# Fitting a minibinder to a DUF3592 protein

How does a small protein grip a surface that is both greasy and charged? The target, a DUF3592 domain-containing protein from Flavobacteriaceae, presents hydrophobic helical faces dotted with charged residues, beside strands and loops of mixed character. A partner has to cover nonpolar surface without stranding charges away from water.

Target sequence: MDIKQIISFIKKYYWIAMIPVAIFAFISLEEEKKDIDQNKSITYGVVKRSRPIAKQFSKRHYDYDFYVDGQRFSGSSIGWLSDDIDQGNYYVVEYSIKNPEHSRMDFEIQYSPVVQTNELGKKDTTYIRASEMKMNIPEEYRSRIENLKIDAEMEN

Starting minibinder, 71 residues: NSSGPSVEPGNYEPDDLVDSMVWFRDALENLDRVEAEHPDDEARIEAAEIRVIEEFTLVMEVYFTLLAKAQ

Every structure and binding outcome here comes from computation, and none is measured.

At the start, the binder's two helices lie against the target's helical region, from target Ile3 to Leu29. Each mutant alters the binder and is compared with the baseline, the best design so far.

## Aspartate 16 to isoleucine

Q: I only have budget for mutants that improve binding. Does aspartate 16 to isoleucine qualify?

A: It doesn't; predicted binding is flat. Asp16, in the binder's first helix, only grazes target His61, and isoleucine only grazes target Arg51. Binder Asp15 gains a hydrogen bond to target His61, but the new hydrophobic side chain seems to find little to cover. The baseline stays.

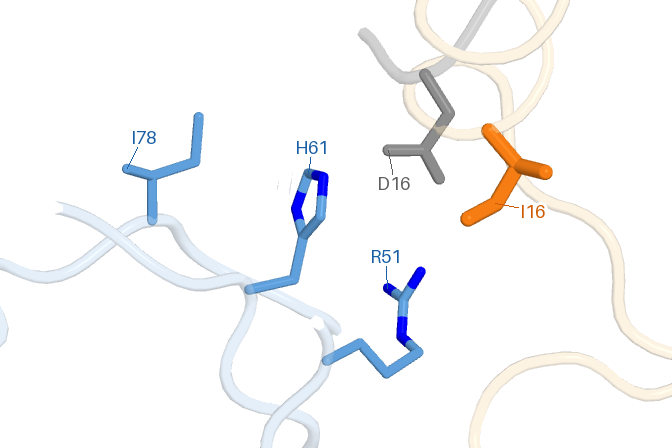
Aspartate 16 to isoleucine, with the old side chain gray, the new one orange, and target Arg51, His61 and Ile78 blue. In every panel, a dashed line is a polar contact in that particular model; a bond that most other predictions lack is treated as absent in the text.

## Methionine 21 to histidine, glutamate 46 to aspartate

Q: So if I introduce methionine 21 to histidine and glutamate 46 to aspartate, does binding go down?

A: Yes, predicted binding drops sharply. Met21, in the binder's first helix, nestles against target Met18, Val21 and Ala22, while Glu46, in the second, rests on target Ile3. The mutant cannot be placed reliably, so its contacts are unknown. Polar histidine may suit that greasy patch poorly, but the shorter acid could also contribute. Neither mutation is kept.

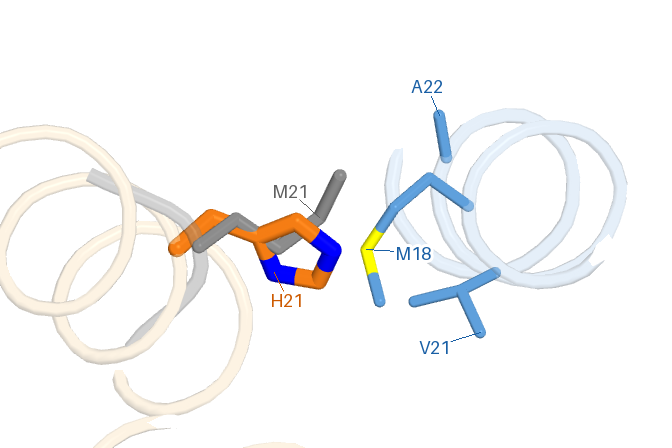
Methionine 21 to histidine, laid onto the earlier design's pose, with target Met18, Val21 and Ala22.

## Isoleucine 53 to arginine

Q: How would you summarise the binding consequence of isoleucine 53 to arginine?

A: Greatly reduced binding is predicted. Ile53, in the binder's second helix, lies against target Ile6 and Ile7. With arginine, no dependable arrangement of the complex emerges. The likely cost is burying a charge against hydrocarbon, which cannot replace the water it loses. Isoleucine stays.

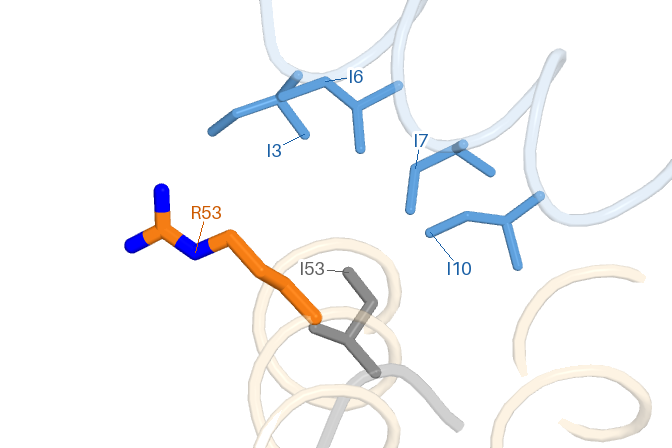
Isoleucine 53 to arginine, with target Ile3, Ile6, Ile7 and Ile10.

## Asparagine 11 to methionine, alanine 70 to leucine

Q: Is asparagine 11 to methionine, together with alanine 70 to leucine, deleterious to binding?

A: Yes, severely so in the prediction. Binder Asn11 sits in a loop with no lasting target contact, and Ala70, at the end of the second helix, touches target Phe24. Leucine might crowd that ring, but the mutant's placement is too uncertain to tell, and neither mutation is tested alone. Both are dropped.

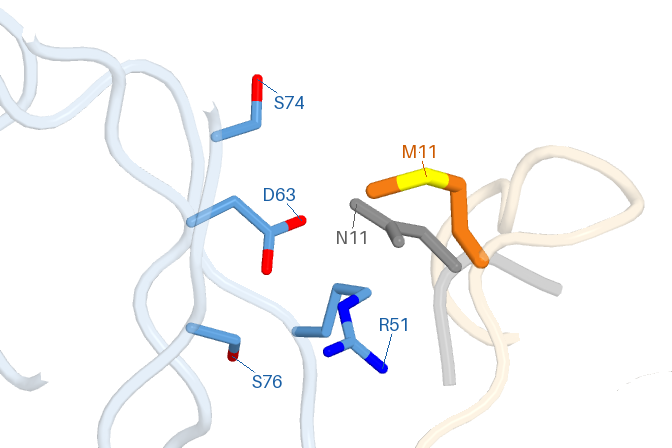
Asparagine 11 to methionine, with target Arg51, Asp63, Ser74 and Ser76.

## Glutamate 54 to glutamine

Q: Does glutamate 54 to glutamine reduce binding to the target?

A: No, modelled binding holds. At this position in the binder's second helix, neither side chain consistently meets the target, which probably explains why removing the charge matters little. The baseline is unchanged.

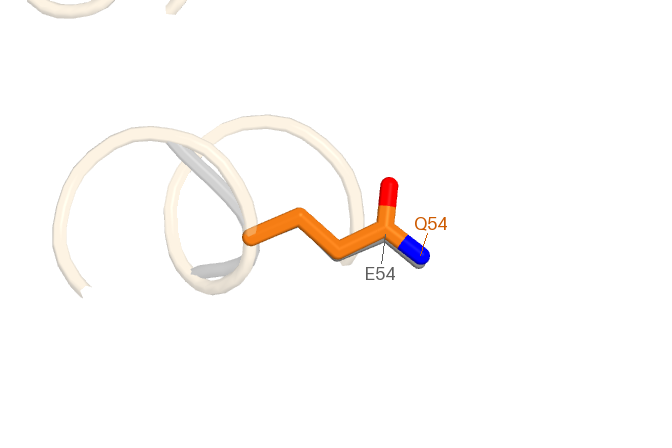
Glutamate 54 to glutamine, with the old binder laid onto the new pose and no target residue near enough to draw.

## Methionine 21 to tryptophan

Q: Could methionine 21 to tryptophan give the binder a tighter hold on the target?

A: No, a much looser hold is predicted. Flexible methionine fits against target Met18, Val21 and Ala22, whereas the tryptophan mutant yields no trustworthy complex. Its broad, rigid rings are presumably too bulky, suggesting that shape matters here as well as hydrophobicity. Methionine stays.

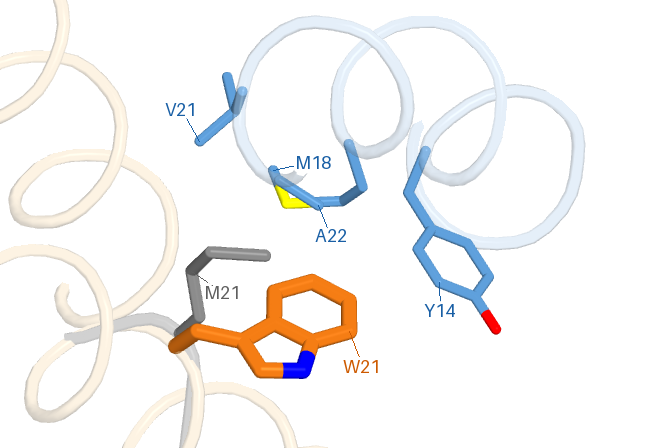
Methionine 21 to tryptophan, laid onto the earlier design's pose, with target Tyr14, Met18, Val21 and Ala22.

## Valine 7 to arginine, glutamate 13 to leucine

Q: If my budget covers only improvements, does valine 7 to arginine with glutamate 13 to leucine qualify?

A: It qualifies; predicted binding goes up. Both positions lie in the loop before the binder's first helix. Binder Glu13 sits near the like charge of target Glu32, whereas leucine settles against target Gly75 and Ser76. Neither valine nor arginine at position 7 has a steady partner in these models. Trading repulsion for packing is a plausible explanation, though the two mutations are not tested separately. Both enter the baseline.

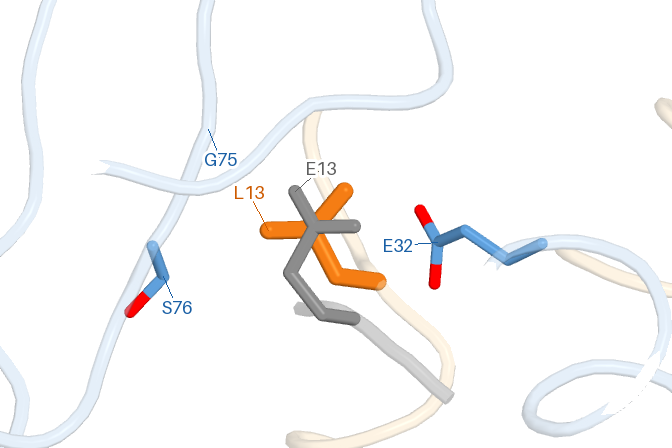
Glutamate 13 to leucine, with target Glu32, Gly75 and Ser76.

## Glutamate 46 to phenylalanine

Q: So if I change glutamate 46 to phenylalanine, does binding go down?

A: No, it is predicted to hold steady. From the binder's second helix, both side chains lean on target Ile3. Glutamate's methylene groups may already supply what little packing is available. The mutation is not carried forward.

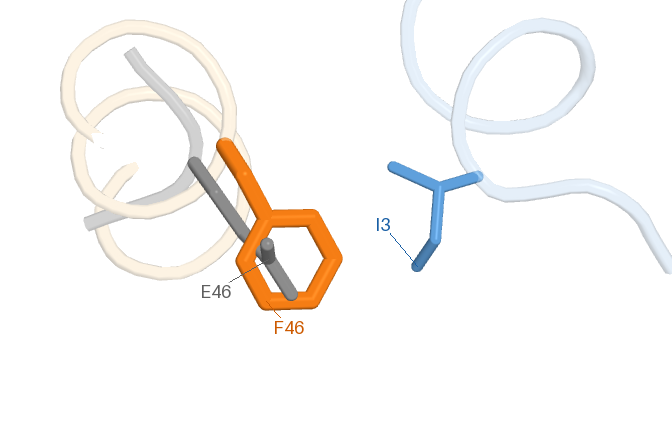
Glutamate 46 to phenylalanine, with target Ile3.

## Valine 22 to leucine, valine 52 to tyrosine

Q: What, in brief, is the binding consequence of valine 22 to leucine plus valine 52 to tyrosine?

A: Essentially unaltered binding, as computed. In the binder's first helix, Val22 rests on target Ala54, which leucine merely brushes. In the second, Tyr52 keeps valine's contacts with target Ile7 and Ile10, reaches target Lys11 and hydrogen-bonds to its backbone.

Elsewhere, binder Asp19 gains a salt bridge to target Arg51, binder Trp23 meets target Pro52, and binder Arg25 is no longer close to target Lys55. However, binder Leu31 and Glu46 lose target Ile7 and Ile3, respectively. The gains and losses may cancel, and neither mutation is kept.

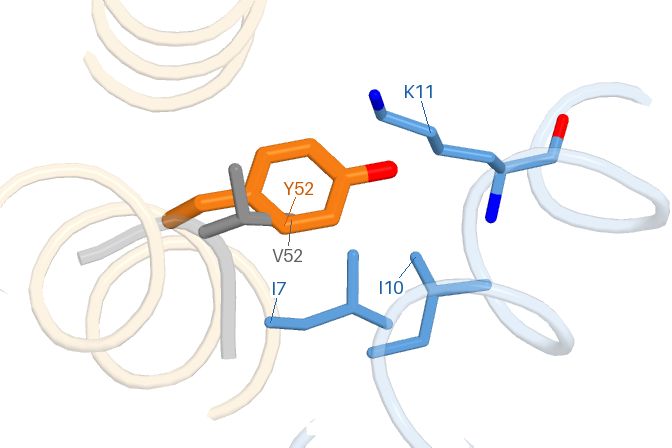
Valine 52 to tyrosine, with target Ile7, Ile10 and Lys11.

## Tyrosine 63 to arginine

Q: Is tyrosine 63 to arginine deleterious to binding?

A: Yes, it is predicted to be strongly deleterious. Tyr63, in the binder's second helix, covers target Val21 and Phe24. Arginine retains only the valine contact, and binder Leu17 also loses target Phe24. A flexible, charged side chain seems a poor substitute for a ring in this hydrophobic cluster. Tyrosine stays.

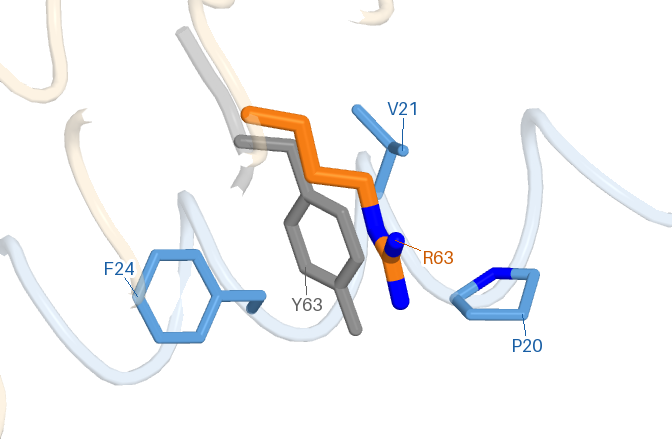
Tyrosine 63 to arginine, with target Pro20, Val21 and Phe24.

## Arginine 25 to phenylalanine

Q: Does arginine 25 to phenylalanine reduce binding to the target?

A: No, it increases predicted binding. Arg25, in the binder's first helix, holds its positive charge near target Lys55. Phenylalanine instead lies against target Tyr14 and Met18, whose ring and sulfur-containing chain are natural partners for an aromatic group. Relief of repulsion and added packing probably both help.

Binder Arg7 also gains contact with target Ser74, binder Trp23 meets target Pro52, and binder Asp19 forms a salt bridge with target Arg51. This mutant becomes the baseline.

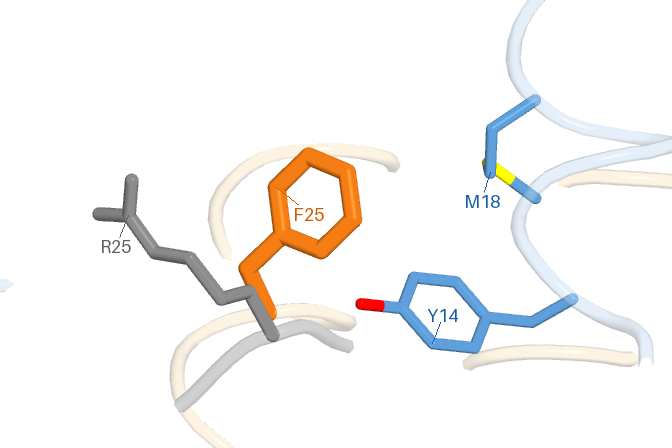
Arginine 25 to phenylalanine, with target Tyr14 and Met18.

## Methionine 60 to valine

Q: Could methionine 60 to valine tighten the binder's hold?

A: No, the modelled hold stays similar. Met60, in the binder's second helix, only skims target Ala17, Met18 and Val21, and the shorter valine makes no persistent contact. Those glancing touches apparently contribute little. The baseline stands.

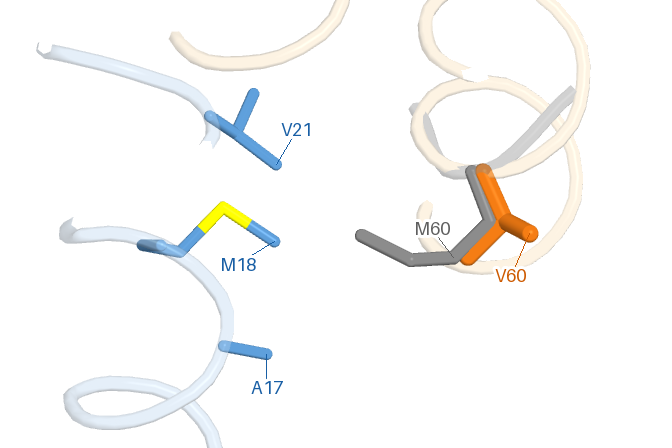
Methionine 60 to valine, with target Ala17, Met18 and Val21.

## Aspartate 15 to leucine

Q: I can only pay for mutants that bind better. Does aspartate 15 to leucine qualify?

A: It does; computed binding rises. Asp15, near the start of the binder's first helix, scarcely reaches target Leu29 and His61. Leucine fits against His61, Ser76 and Ile78 on the target's strands, probably covering surface that a short, water-loving acid cannot.

Binder Arg7 exchanges its contact with target Ser74 for a salt bridge to target Asp63, and binder Leu13 regains its packing against target Gly75 and Ser76. The mutation joins the baseline.

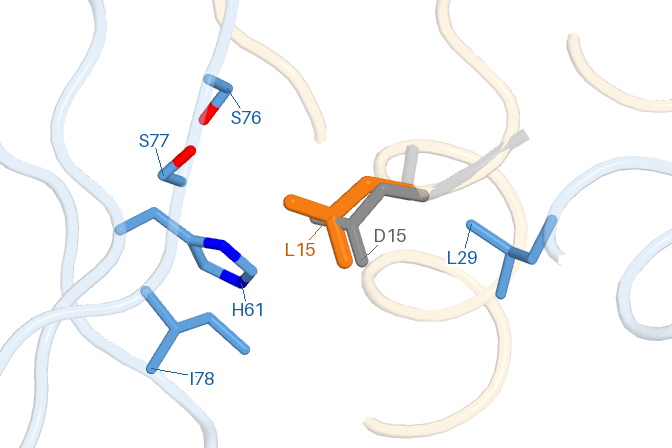
Aspartate 15 to leucine, with target Leu29, His61, Ser76, Ser77 and Ile78.

## Isoleucine 53 to tyrosine

Q: So if I introduce isoleucine 53 to tyrosine, does binding fall?

A: No, it is expected to stay level. This second-helix position shifts its packing from target Ile6 and Ile7 to Ile3 and Ile6, so the ring seems an adequate hydrophobic substitute. The backbone of binder Gly4 gains a hydrogen bond to target Arg51, while binder Arg7 loses one to the backbone of target Gly75. Binder Leu31 and Glu46 also part from target Ile7 and Ile3. Isoleucine stays.

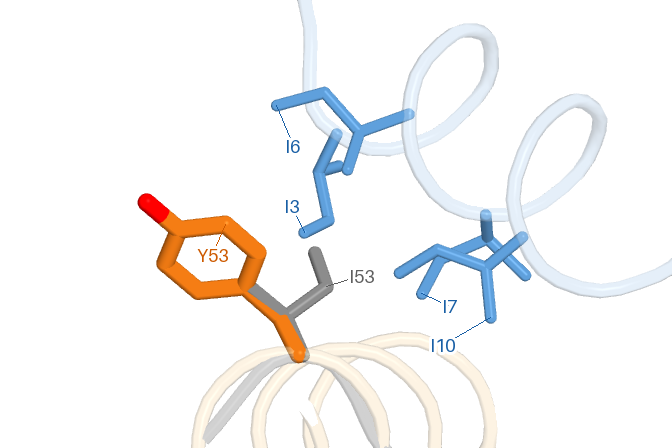
Isoleucine 53 to tyrosine, with target Ile3, Ile6, Ile7 and Ile10.

## Aspartate 26 to glutamate

Q: How would you sum up the effect of aspartate 26 to glutamate?

A: Little change in predicted binding. Asp26, in the binder's first helix, sits against target Ala54, while the longer glutamate lightly touches target Ala54 and Lys55. No salt bridge appears, which may be why the extra reach brings nothing. Binder Arg7 loses its hydrogen bond to the backbone of target Gly75. The mutation is left behind.

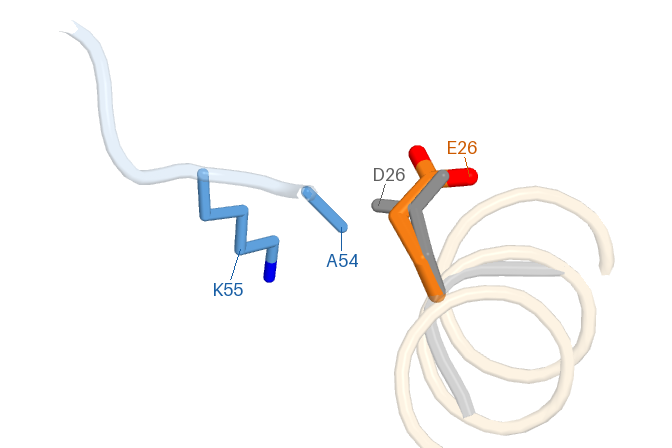
Aspartate 26 to glutamate, with target Ala54 and Lys55.

## Isoleucine 53 to tryptophan

Q: Is isoleucine 53 to tryptophan deleterious to binding?

A: No, it is predicted to be neutral. Like tyrosine, tryptophan meets target Ile3 and Ile6 in place of Ile6 and Ile7, with the same losses at binder Arg7, Leu31 and Glu46. Since two large rings are tolerated here, arginine's penalty more likely reflects charge than size. The baseline keeps isoleucine.

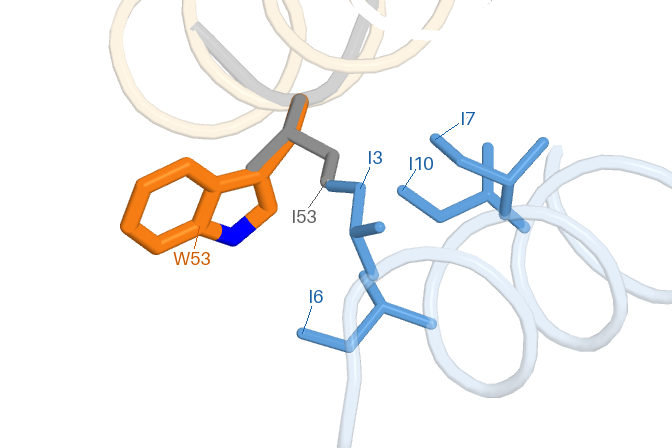
Isoleucine 53 to tryptophan, with target Ile3, Ile6, Ile7 and Ile10.

## What this target wants from a binder

The best design carries valine 7 to arginine, glutamate 13 to leucine, aspartate 15 to leucine and arginine 25 to phenylalanine. It is predicted to bind far better than the start, and its interface is modelled with confidence.

Final sequence: NSSGPSREPGNYLPLDLVDSMVWFFDALENLDRVEAEHPDDEARIEAAEIRVIEEFTLVMEVYFTLLAKAQ

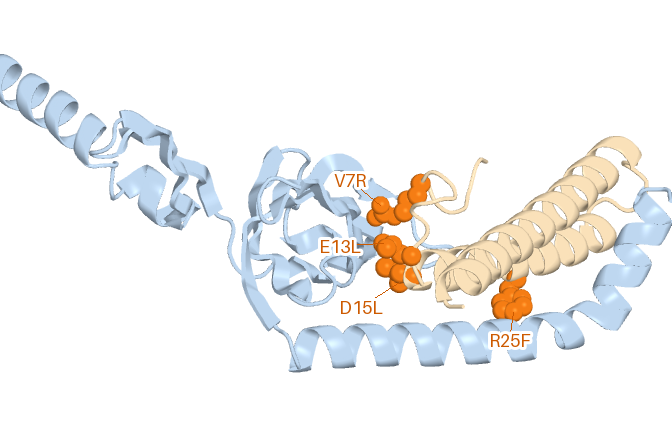
The whole final complex, with the target pale blue, the binder pale orange and side chains that differ from the start as orange spheres.

The predictions favor a hydrophobic face against the target's helices. On the binder, that means flexible methionine at 21, an aromatic ring at 63 for target Val21 and Phe24, phenylalanine at 25 for target Tyr14 and Met18, and isoleucine or an aromatic residue at 53. Binder Leu17, Phe24 and Phe56 also line this face, though no mutant tests them.

Against the target's strands, the models favor leucine at binder position 15, along with the pairing of Leu13 and Arg7. Salt bridges flank the packing, including binder Arg7 to target Asp63, binder Asp16 and Asp19 to target Arg51, and binder Asp32 and Glu35 to target Lys11, although their individual worth in the final design is untested.

The substitutions tried at binder positions 16, 26, 54 and 60 offer no predicted gain, nor does phenylalanine at 46. The predictions argue against arginine at 53 or 63, against tryptophan's bulk at 21 and, more tentatively, against charges at 13 and 25 that face like charges on the target.